A methionine, with its flexible, greasy side chain, sits among the strands that form this site on a Lactococcin 972 family bacteriocin from Streptomyces. The binder is a nanobody, and residues are numbered sequentially along each chain, not by an antibody scheme. Every structure and every effect on binding here is computed, and none is measured.

The target sequence is: MAKVAVTASVLLAGMAVATPAQAASGVTRGHIGCFNYSYGDGISTTTVYFHNICKHTATINIWWKDGRIDYMRAATVKANGKGHLKHTGSIKSIYG

The starting nanobody, our first parent sequence, is: EVQLVESGGGLVQAGGSLRLSCVASGIIFSDNILAWYRQPPGNERDWVATIFGDKTLYADSVKGRFTVSRDNAKNTLYLQMNSLEPEDTATYYCWDANNAIWGQGTLVTVSS

A model of the two together, with the target as the first chain:
Amino acid sequence: MAKVAVTASVLLAGMAVATPAQAASGVTRGHIGCFNYSYGDGISTTTVYFHNICKHTATINIWWKDGRIDYMRAATVKANGKGHLKHTGSIKSIYG
Amino acid sequence: EVQLVESGGGLVQAGGSLRLSCVASGIIFSDNILAWYRQPPGNERDWVATIFGDKTLYADSVKGRFTVSRDNAKNTLYLQMNSLEPEDTATYYCWDANNAIWGQGTLVTVSS
Repeated sequence: MAKVAVTASVLLAGMAVATPAQAASGVTRGHIGCFNYSYGDGISTTTVYFHNICKHTATINIWWKDGRIDYMRAATVKANGKGHLKHTGSIKSIYG
Repeated sequence: EVQLVESGGGLVQAGGSLRLSCVASGIIFSDNILAWYRQPPGNERDWVATIFGDKTLYADSVKGRFTVSRDNAKNTLYLQMNSLEPEDTATYYCWDANNAIWGQGTLVTVSS
């Protein structure tokens, strides 16, 4: 079950740590395109929080894996706007 | 009321082609992230393809055979399916990831 170092592993205290093996991580943080994002290690659901740091509207696309099924949601976020999206499962990928 | 309506499904022989359409009413697709899923008989609904801006993503099982595209002037999402195989038999669903709306599905049956 151990998985990959994510895009950037950042603790809430601002420290980036990549832990590829069985290490437990409380919060995953990363950056993609216009978005800074973070999410915790959900057991049944995962909420991704995101912030559009660009000066223009941008769209974030978040994929969860819930069993064998990939789910995706998107949000179009104004400049400097924030949001969150939640779904069952764990995070598979994030595109920005 | 927002609706996504798929069409273009039917019976086709293996090796054949079909083009599916999904027309939205009550919303404009615009830059929404759109996807096709399919549900084979007796199985769970599986992801097939996604279009996001100028980018497309495909499930490994359809890569090279299926092409997703959109025509914003017609508020329509397309799936071109070539080299169809019996394993492609499923109900195909349109998904708008921004609005979290499914279409009602269109049945594709591929006979050997």

What happens if the binder takes p.Ile33Ala, p.Phe52Ile and p.Ala100Gln together? Ile33 in CDR1 rests against target Thr59, Asn61 and Ala74, Phe52 in CDR2 against target Thr59 and Tyr95, and Ala100 in CDR3 against target Arg73. The mutant is predicted to destabilize the complex greatly. No reliable binding arrangement emerges, so the blame cannot be divided among a shortened chain, a lost ring and an added amide.

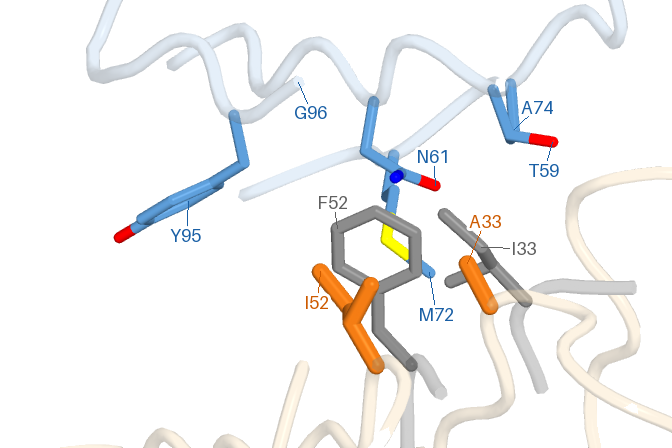
The mutations p.Ile33Ala and p.Phe52Ile near target Thr59, Asn61, Ala74 and Tyr95, with old side chains gray, new ones orange and target residues blue. Only one of the repeated predictions is pictured each time, with dashes for its possible hydrogen bonds; the description keeps to bonds found in a majority of the models.

What about p.Asn32Ala, at a CDR1 residue with no consistent target contact? This is predicted to destabilize the complex. The alanine makes no lasting contact either, but binder Asn98 loses its hydrogen bond to target Thr76. The effect may be indirect, passed along through the shape of the loops.

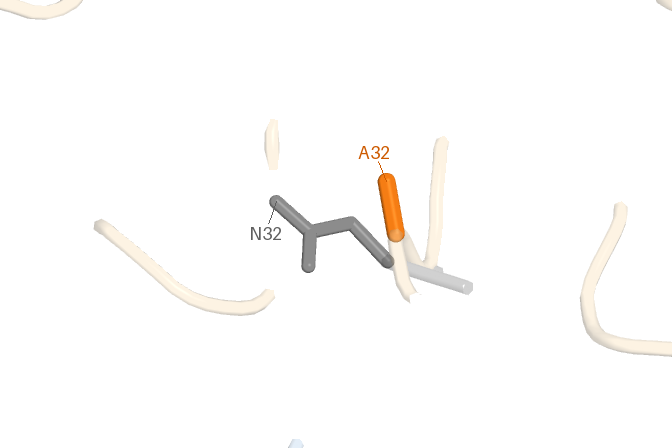
The mutation p.Asn32Ala, with no target residue near enough to draw.

How do p.Leu57Phe and p.Trp95Phe fare as a pair? Binder Leu57 in CDR2 lies against target Tyr95. Binder Trp95 in CDR3 touches target Met72 and Arg73 and hydrogen-bonds to the Met72 backbone. The pair is predicted to destabilize the complex severely, leaving the binder's placement uncertain. Phenylalanine lacks tryptophan's ring NH, but this mutant cannot tell us whether that matters.

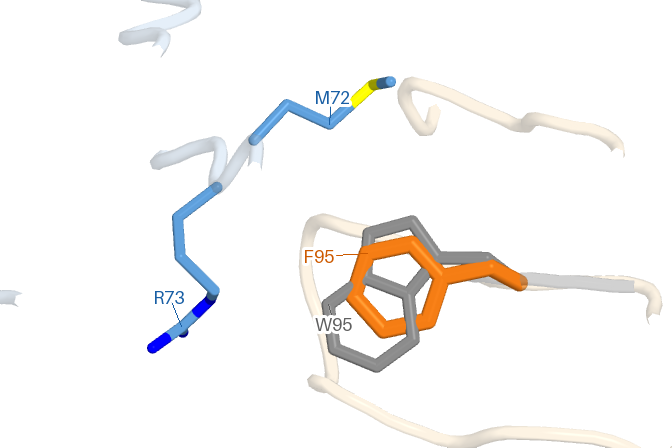
The mutation p.Trp95Phe beside target Met72 and Arg73.

What follows from p.Ala97Val with p.Asn98Glu in CDR3? Both original residues hydrogen-bond through their backbones to target Arg73. Ala97 also nestles against target Met72 and Arg73 and bonds backbone to backbone with Ala74, while Asn98 touches target Ala74 and bonds to Thr76. A large destabilization is predicted, with no dependable model of the complex. Extra bulk at either position could disturb this close approach.

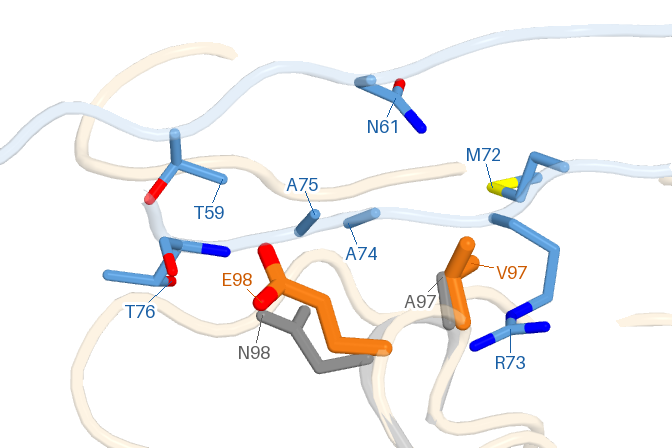
The mutations p.Ala97Val and p.Asn98Glu near target Arg73, Ala74 and Thr76.

And if we combine p.Leu57Tyr with p.Asn98Gln? The binder's leucine meets target Tyr95, and its asparagine meets target Arg73, Ala74 and Thr76. The combination is predicted to destabilize the complex strongly, and its geometry is unresolved. Glutamine keeps the amide but holds it one carbon farther out, which may matter, though the tyrosine could equally be responsible.

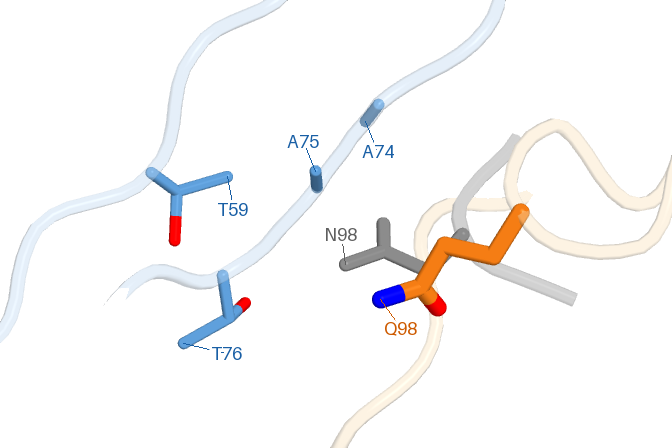
The mutation p.Asn98Gln near target Ala74 and Thr76.

What do p.Ile33Leu and p.Asn98Asp do? Binder Ile33 covers target Thr59, Asn61 and Ala74, and binder Asn98 supplies the bond to target Thr76. Although both mutations preserve size, they are predicted to destabilize the complex greatly. With no trustworthy arrangement to inspect, we cannot separate leucine's shifted branch from aspartate's negative charge.

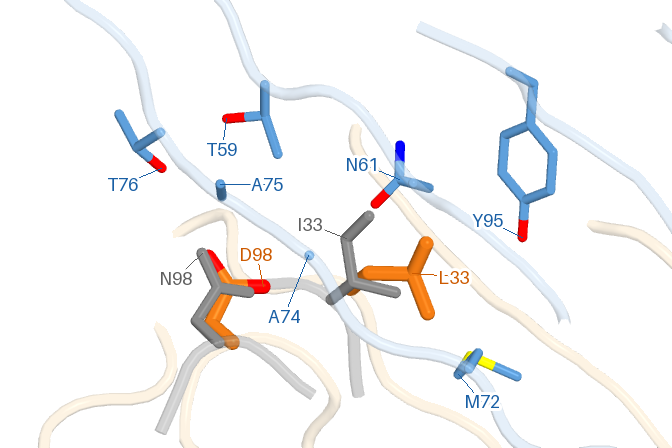
The mutations p.Ile33Leu and p.Asn98Asp near target Thr59, Asn61, Ala74 and Thr76.

What does p.Ala97Leu do on its own? The binder's alanine sits against target Met72 and Arg73, with backbone hydrogen bonds to Arg73 and Ala74. Leucine is predicted to destabilize the complex severely, and the binder finds no convincing placement. This time one mutation is responsible. A larger side chain probably keeps the backbones apart, which would also fit the earlier valine mutant.

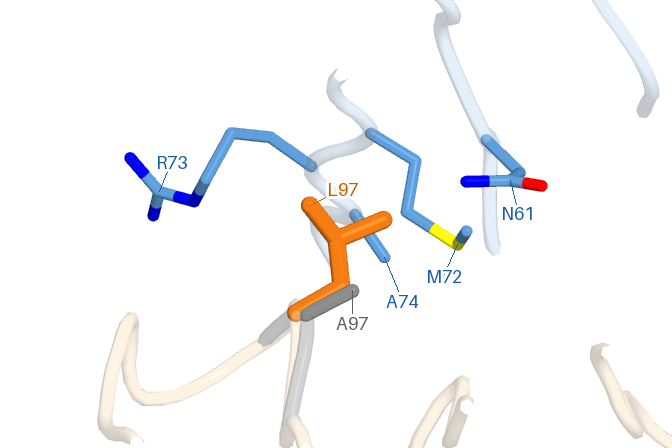
The mutation p.Ala97Leu beside target Met72, Arg73 and Ala74.

Where do p.Ile33Val, p.Thr50Ser and p.Asn98Tyr lead? Binder Thr50 in CDR2 touches target Trp63 and Met72, while Ile33 and Asn98 both meet target Ala74, beside Thr59 and Thr76 respectively. The predicted result is a strongly destabilized complex of uncertain structure. Two methyl groups go and a large ring arrives, and any of these changes might contribute.

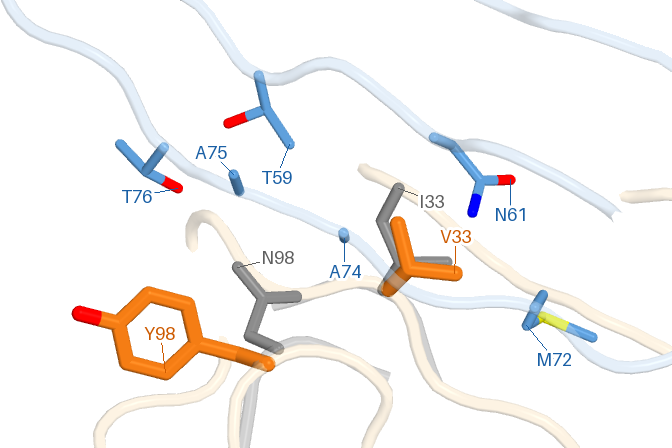
The mutations p.Ile33Val and p.Asn98Tyr near target Thr59, Asn61, Ala74 and Thr76.

What would you expect from p.Asn32Ala, p.Ile33Ala and p.Leu57Phe together? Binder Asn32 has no regular partner, Ile33 lies on target Thr59, Asn61 and Ala74, and Leu57 on target Tyr95. This mutant is predicted to stabilize the complex, and it becomes the parent sequence. Ala32 still makes no steady contact, Ala33 only grazes target Asn61 and Ala74, and Phe57 rests on target Tyr95. Ring against ring may help, as may a slimmer CDR1. Yet each mutation has already appeared in a mutant that fared worse, so context seems to matter and none earns the credit alone.

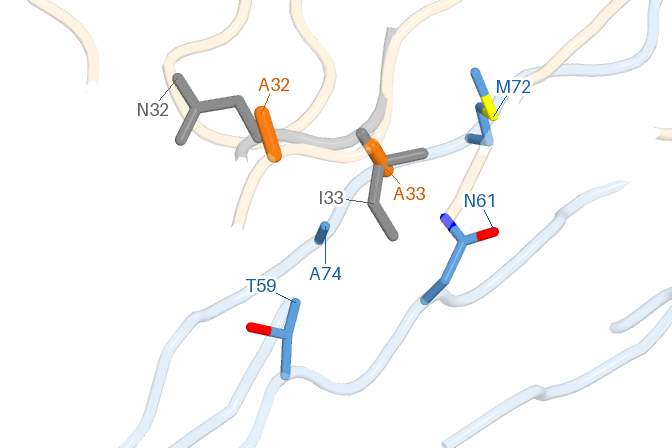
The mutations p.Ile33Ala and p.Asn32Ala near target Thr59, Asn61 and Ala74.

How does this parent sequence respond to p.Ala35Tyr and p.Asn98Lys? Binder Ala35 in CDR1 touches target Met72, and Asn98 bonds to target Arg73 and Thr76. The mutations are predicted to destabilize the complex greatly, and no credible arrangement is found. Tyrosine may crowd the methionine, or lysine may be too long and too positive for a place near the arginine.

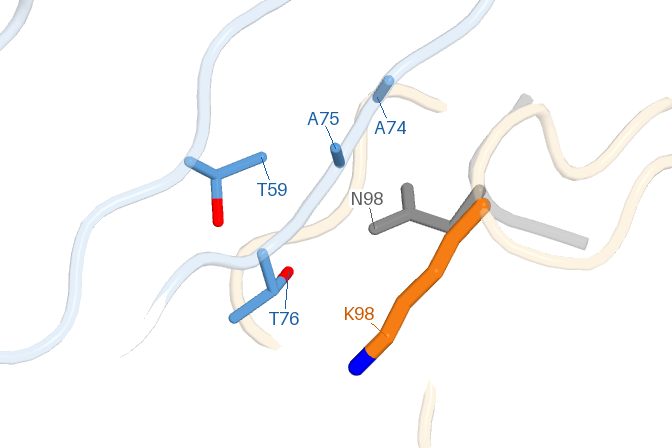
The mutation p.Asn98Lys near target Ala74 and Thr76.

What comes of p.Asp31Gly with p.Phe52Tyr? Binder Asp31 in CDR1 brushes target Thr59 and Thr76, and Phe52 now lies against target Thr59, Asn61, Tyr95 and Gly96. The pair is predicted to stabilize the complex, and both mutations join the parent sequence. Gly31 just skims Thr59, while Tyr52 keeps the old ring's contacts except Gly96. In the binder's framework, Tyr37 moves its hydrogen bond from the backbone of target Asp70 to that of Met72, and Asp46 gains contact with target Ile69 and a bond to the Asp70 backbone. The benefit may come from this reseating, though we cannot say which mutation causes it.

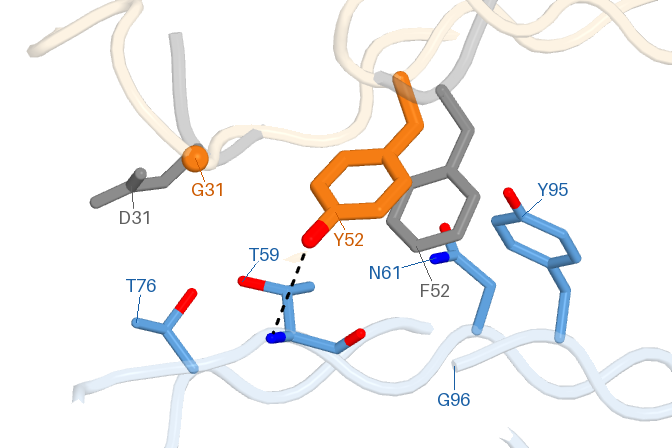
The mutations p.Phe52Tyr and p.Asp31Gly near target Thr59, Asn61, Thr76 and Tyr95.

What is the effect of p.Thr50Val, where the binder's threonine meets target Trp63 and Met72? It is predicted to destabilize the complex strongly. Valine touches the same residues, but binder Asp46 and Trp47 lose their bonds to the target Asp70 backbone, and Trp47 leaves Met72. Binder Tyr37 regains its Asp70 bond and Ala33 reaches Met72, evidently without compensating. Since valine is nearly threonine's shape, the hydroxyl may help hold this region in place. The earlier serine mutant kept a hydroxyl, but its other mutations cloud the comparison.

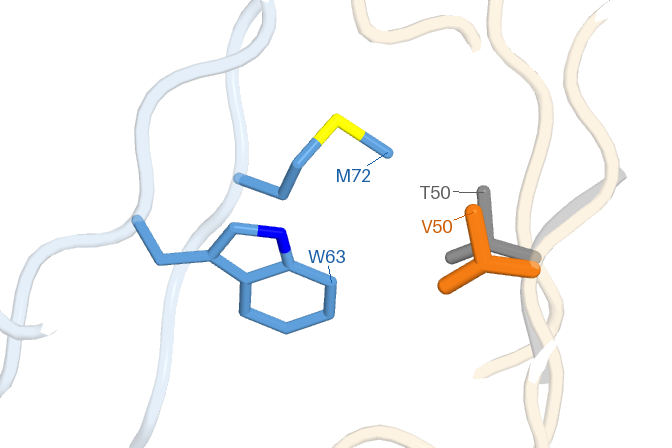
The mutation p.Thr50Val beside target Trp63 and Met72.

Suppose we make p.Ala33Gln and p.Ala100Arg: what then? Binder Ala33 lightly touches target Asn61 and Ala74, and Ala100 lies against target Arg73. The mutant is predicted to destabilize the complex severely. The binder docks differently, with Gln33 against target Arg73 and bonded to the Ala74 backbone, and Arg100 against target His87. Crowding by glutamine or repulsion between the arginines could explain the move.

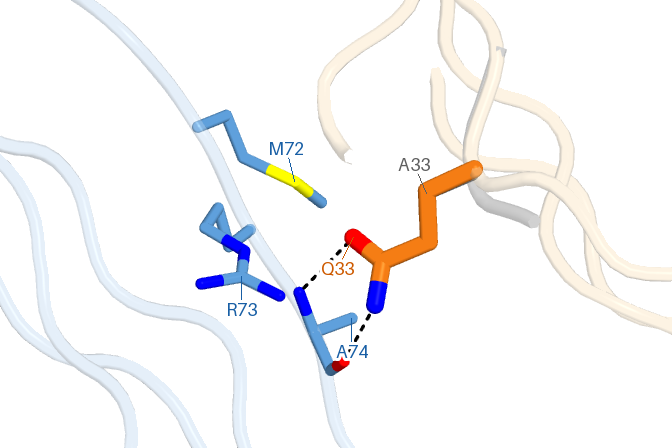
The mutation p.Ala33Gln near target Met72, Arg73 and Ala74.

What does p.Trp95Phe do alone in the current parent sequence? The binder's tryptophan now rests on target Tyr71 and Arg73 and hydrogen-bonds to the Met72 backbone. The mutation is predicted to stabilize the complex and is carried forward. Phenylalanine gives up the hydrogen bond but stays against Tyr71 and Arg73. The smaller ring may fit better now that binder Tyr37 also bonds to the Met72 backbone, which could explain the contrast with its earlier pairing with p.Leu57Phe.

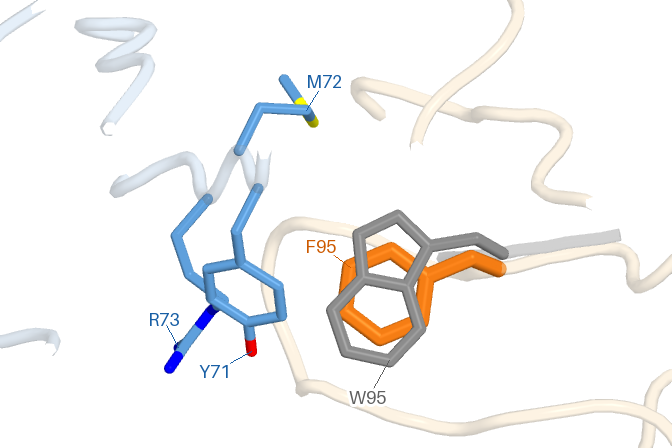
The mutation p.Trp95Phe beside target Tyr71, Met72 and Arg73.

How about p.Asn99Lys, at a CDR3 residue with no lasting hold on the target? It is predicted to leave the stability of the complex essentially unchanged, and the parent sequence keeps asparagine. Lysine finds no steady partner, probably because it faces solvent. Binder Phe95 loses contact with target Tyr71, at little apparent cost.

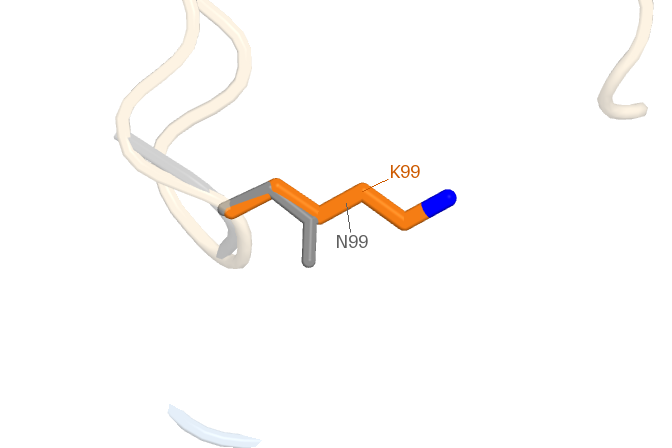
The mutation p.Asn99Lys, with no target residue close enough to show.

What happens with p.Tyr52His and p.Ala100Thr? In this parent sequence, binder Tyr52 touches target Thr59, and Ala100 touches target Arg73. Together the mutations are predicted to destabilize the complex. Both new residues keep those partners, so the contacts do not explain the loss.

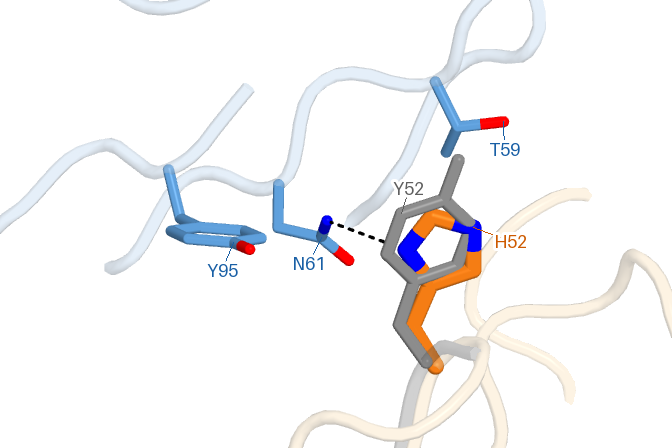
The mutation p.Tyr52His near target Thr59, Asn61 and Tyr95.

The best design carries p.Asp31Gly, p.Asn32Ala, p.Ile33Ala, p.Phe52Tyr, p.Leu57Phe and p.Trp95Phe. It is predicted to form a far more stable complex than the starting nanobody, with a confidently modelled interface.

Its sequence is: EVQLVESGGGLVQAGGSLRLSCVASGIIFSGAALAWYRQPPGNERDWVATIYGDKTFYADSVKGRFTVSRDNAKNTLYLQMNSLEPEDTATYYCFDANNAIWGQGTLVTVSS

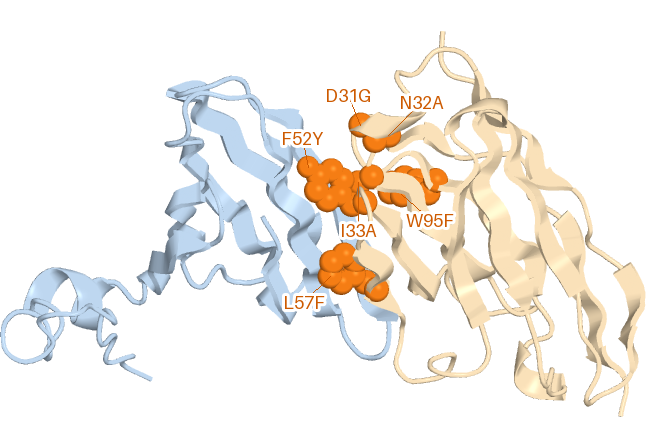
The whole final complex, with the target pale blue, the binder pale orange and side chains that differ from the start as orange spheres.

So what does this target want? The predictions favor a binder that hydrogen-bonds to the exposed backbone from target Asp70 to Ala74 and packs around Met72. Framework Tyr37, Asp46 and Trp47 supply bonds at one end, even though Asp46 sits near the like charge of target Asp70, and binder Ala97 and Asn98 supply them at the other. Keep position 97 small and position 50 a threonine, beside target Trp63 and Met72. Asparagine is the safest choice at 98, where it reaches target Thr76, although every replacement came with other mutations.

Around that core, the predictions favor aromatic rings: binder Tyr52 on target Thr59, Phe57 on target Trp63 and Tyr95, and Phe95 on target Tyr71 and Arg73. They also favor small residues at binder positions 31 to 33, taken together, and alanine at 100, while 99 tolerates lysine. The clearest things to avoid are bulk at 97 and valine at 50, and the combined mutants suggest caution with larger side chains at 35 and 100.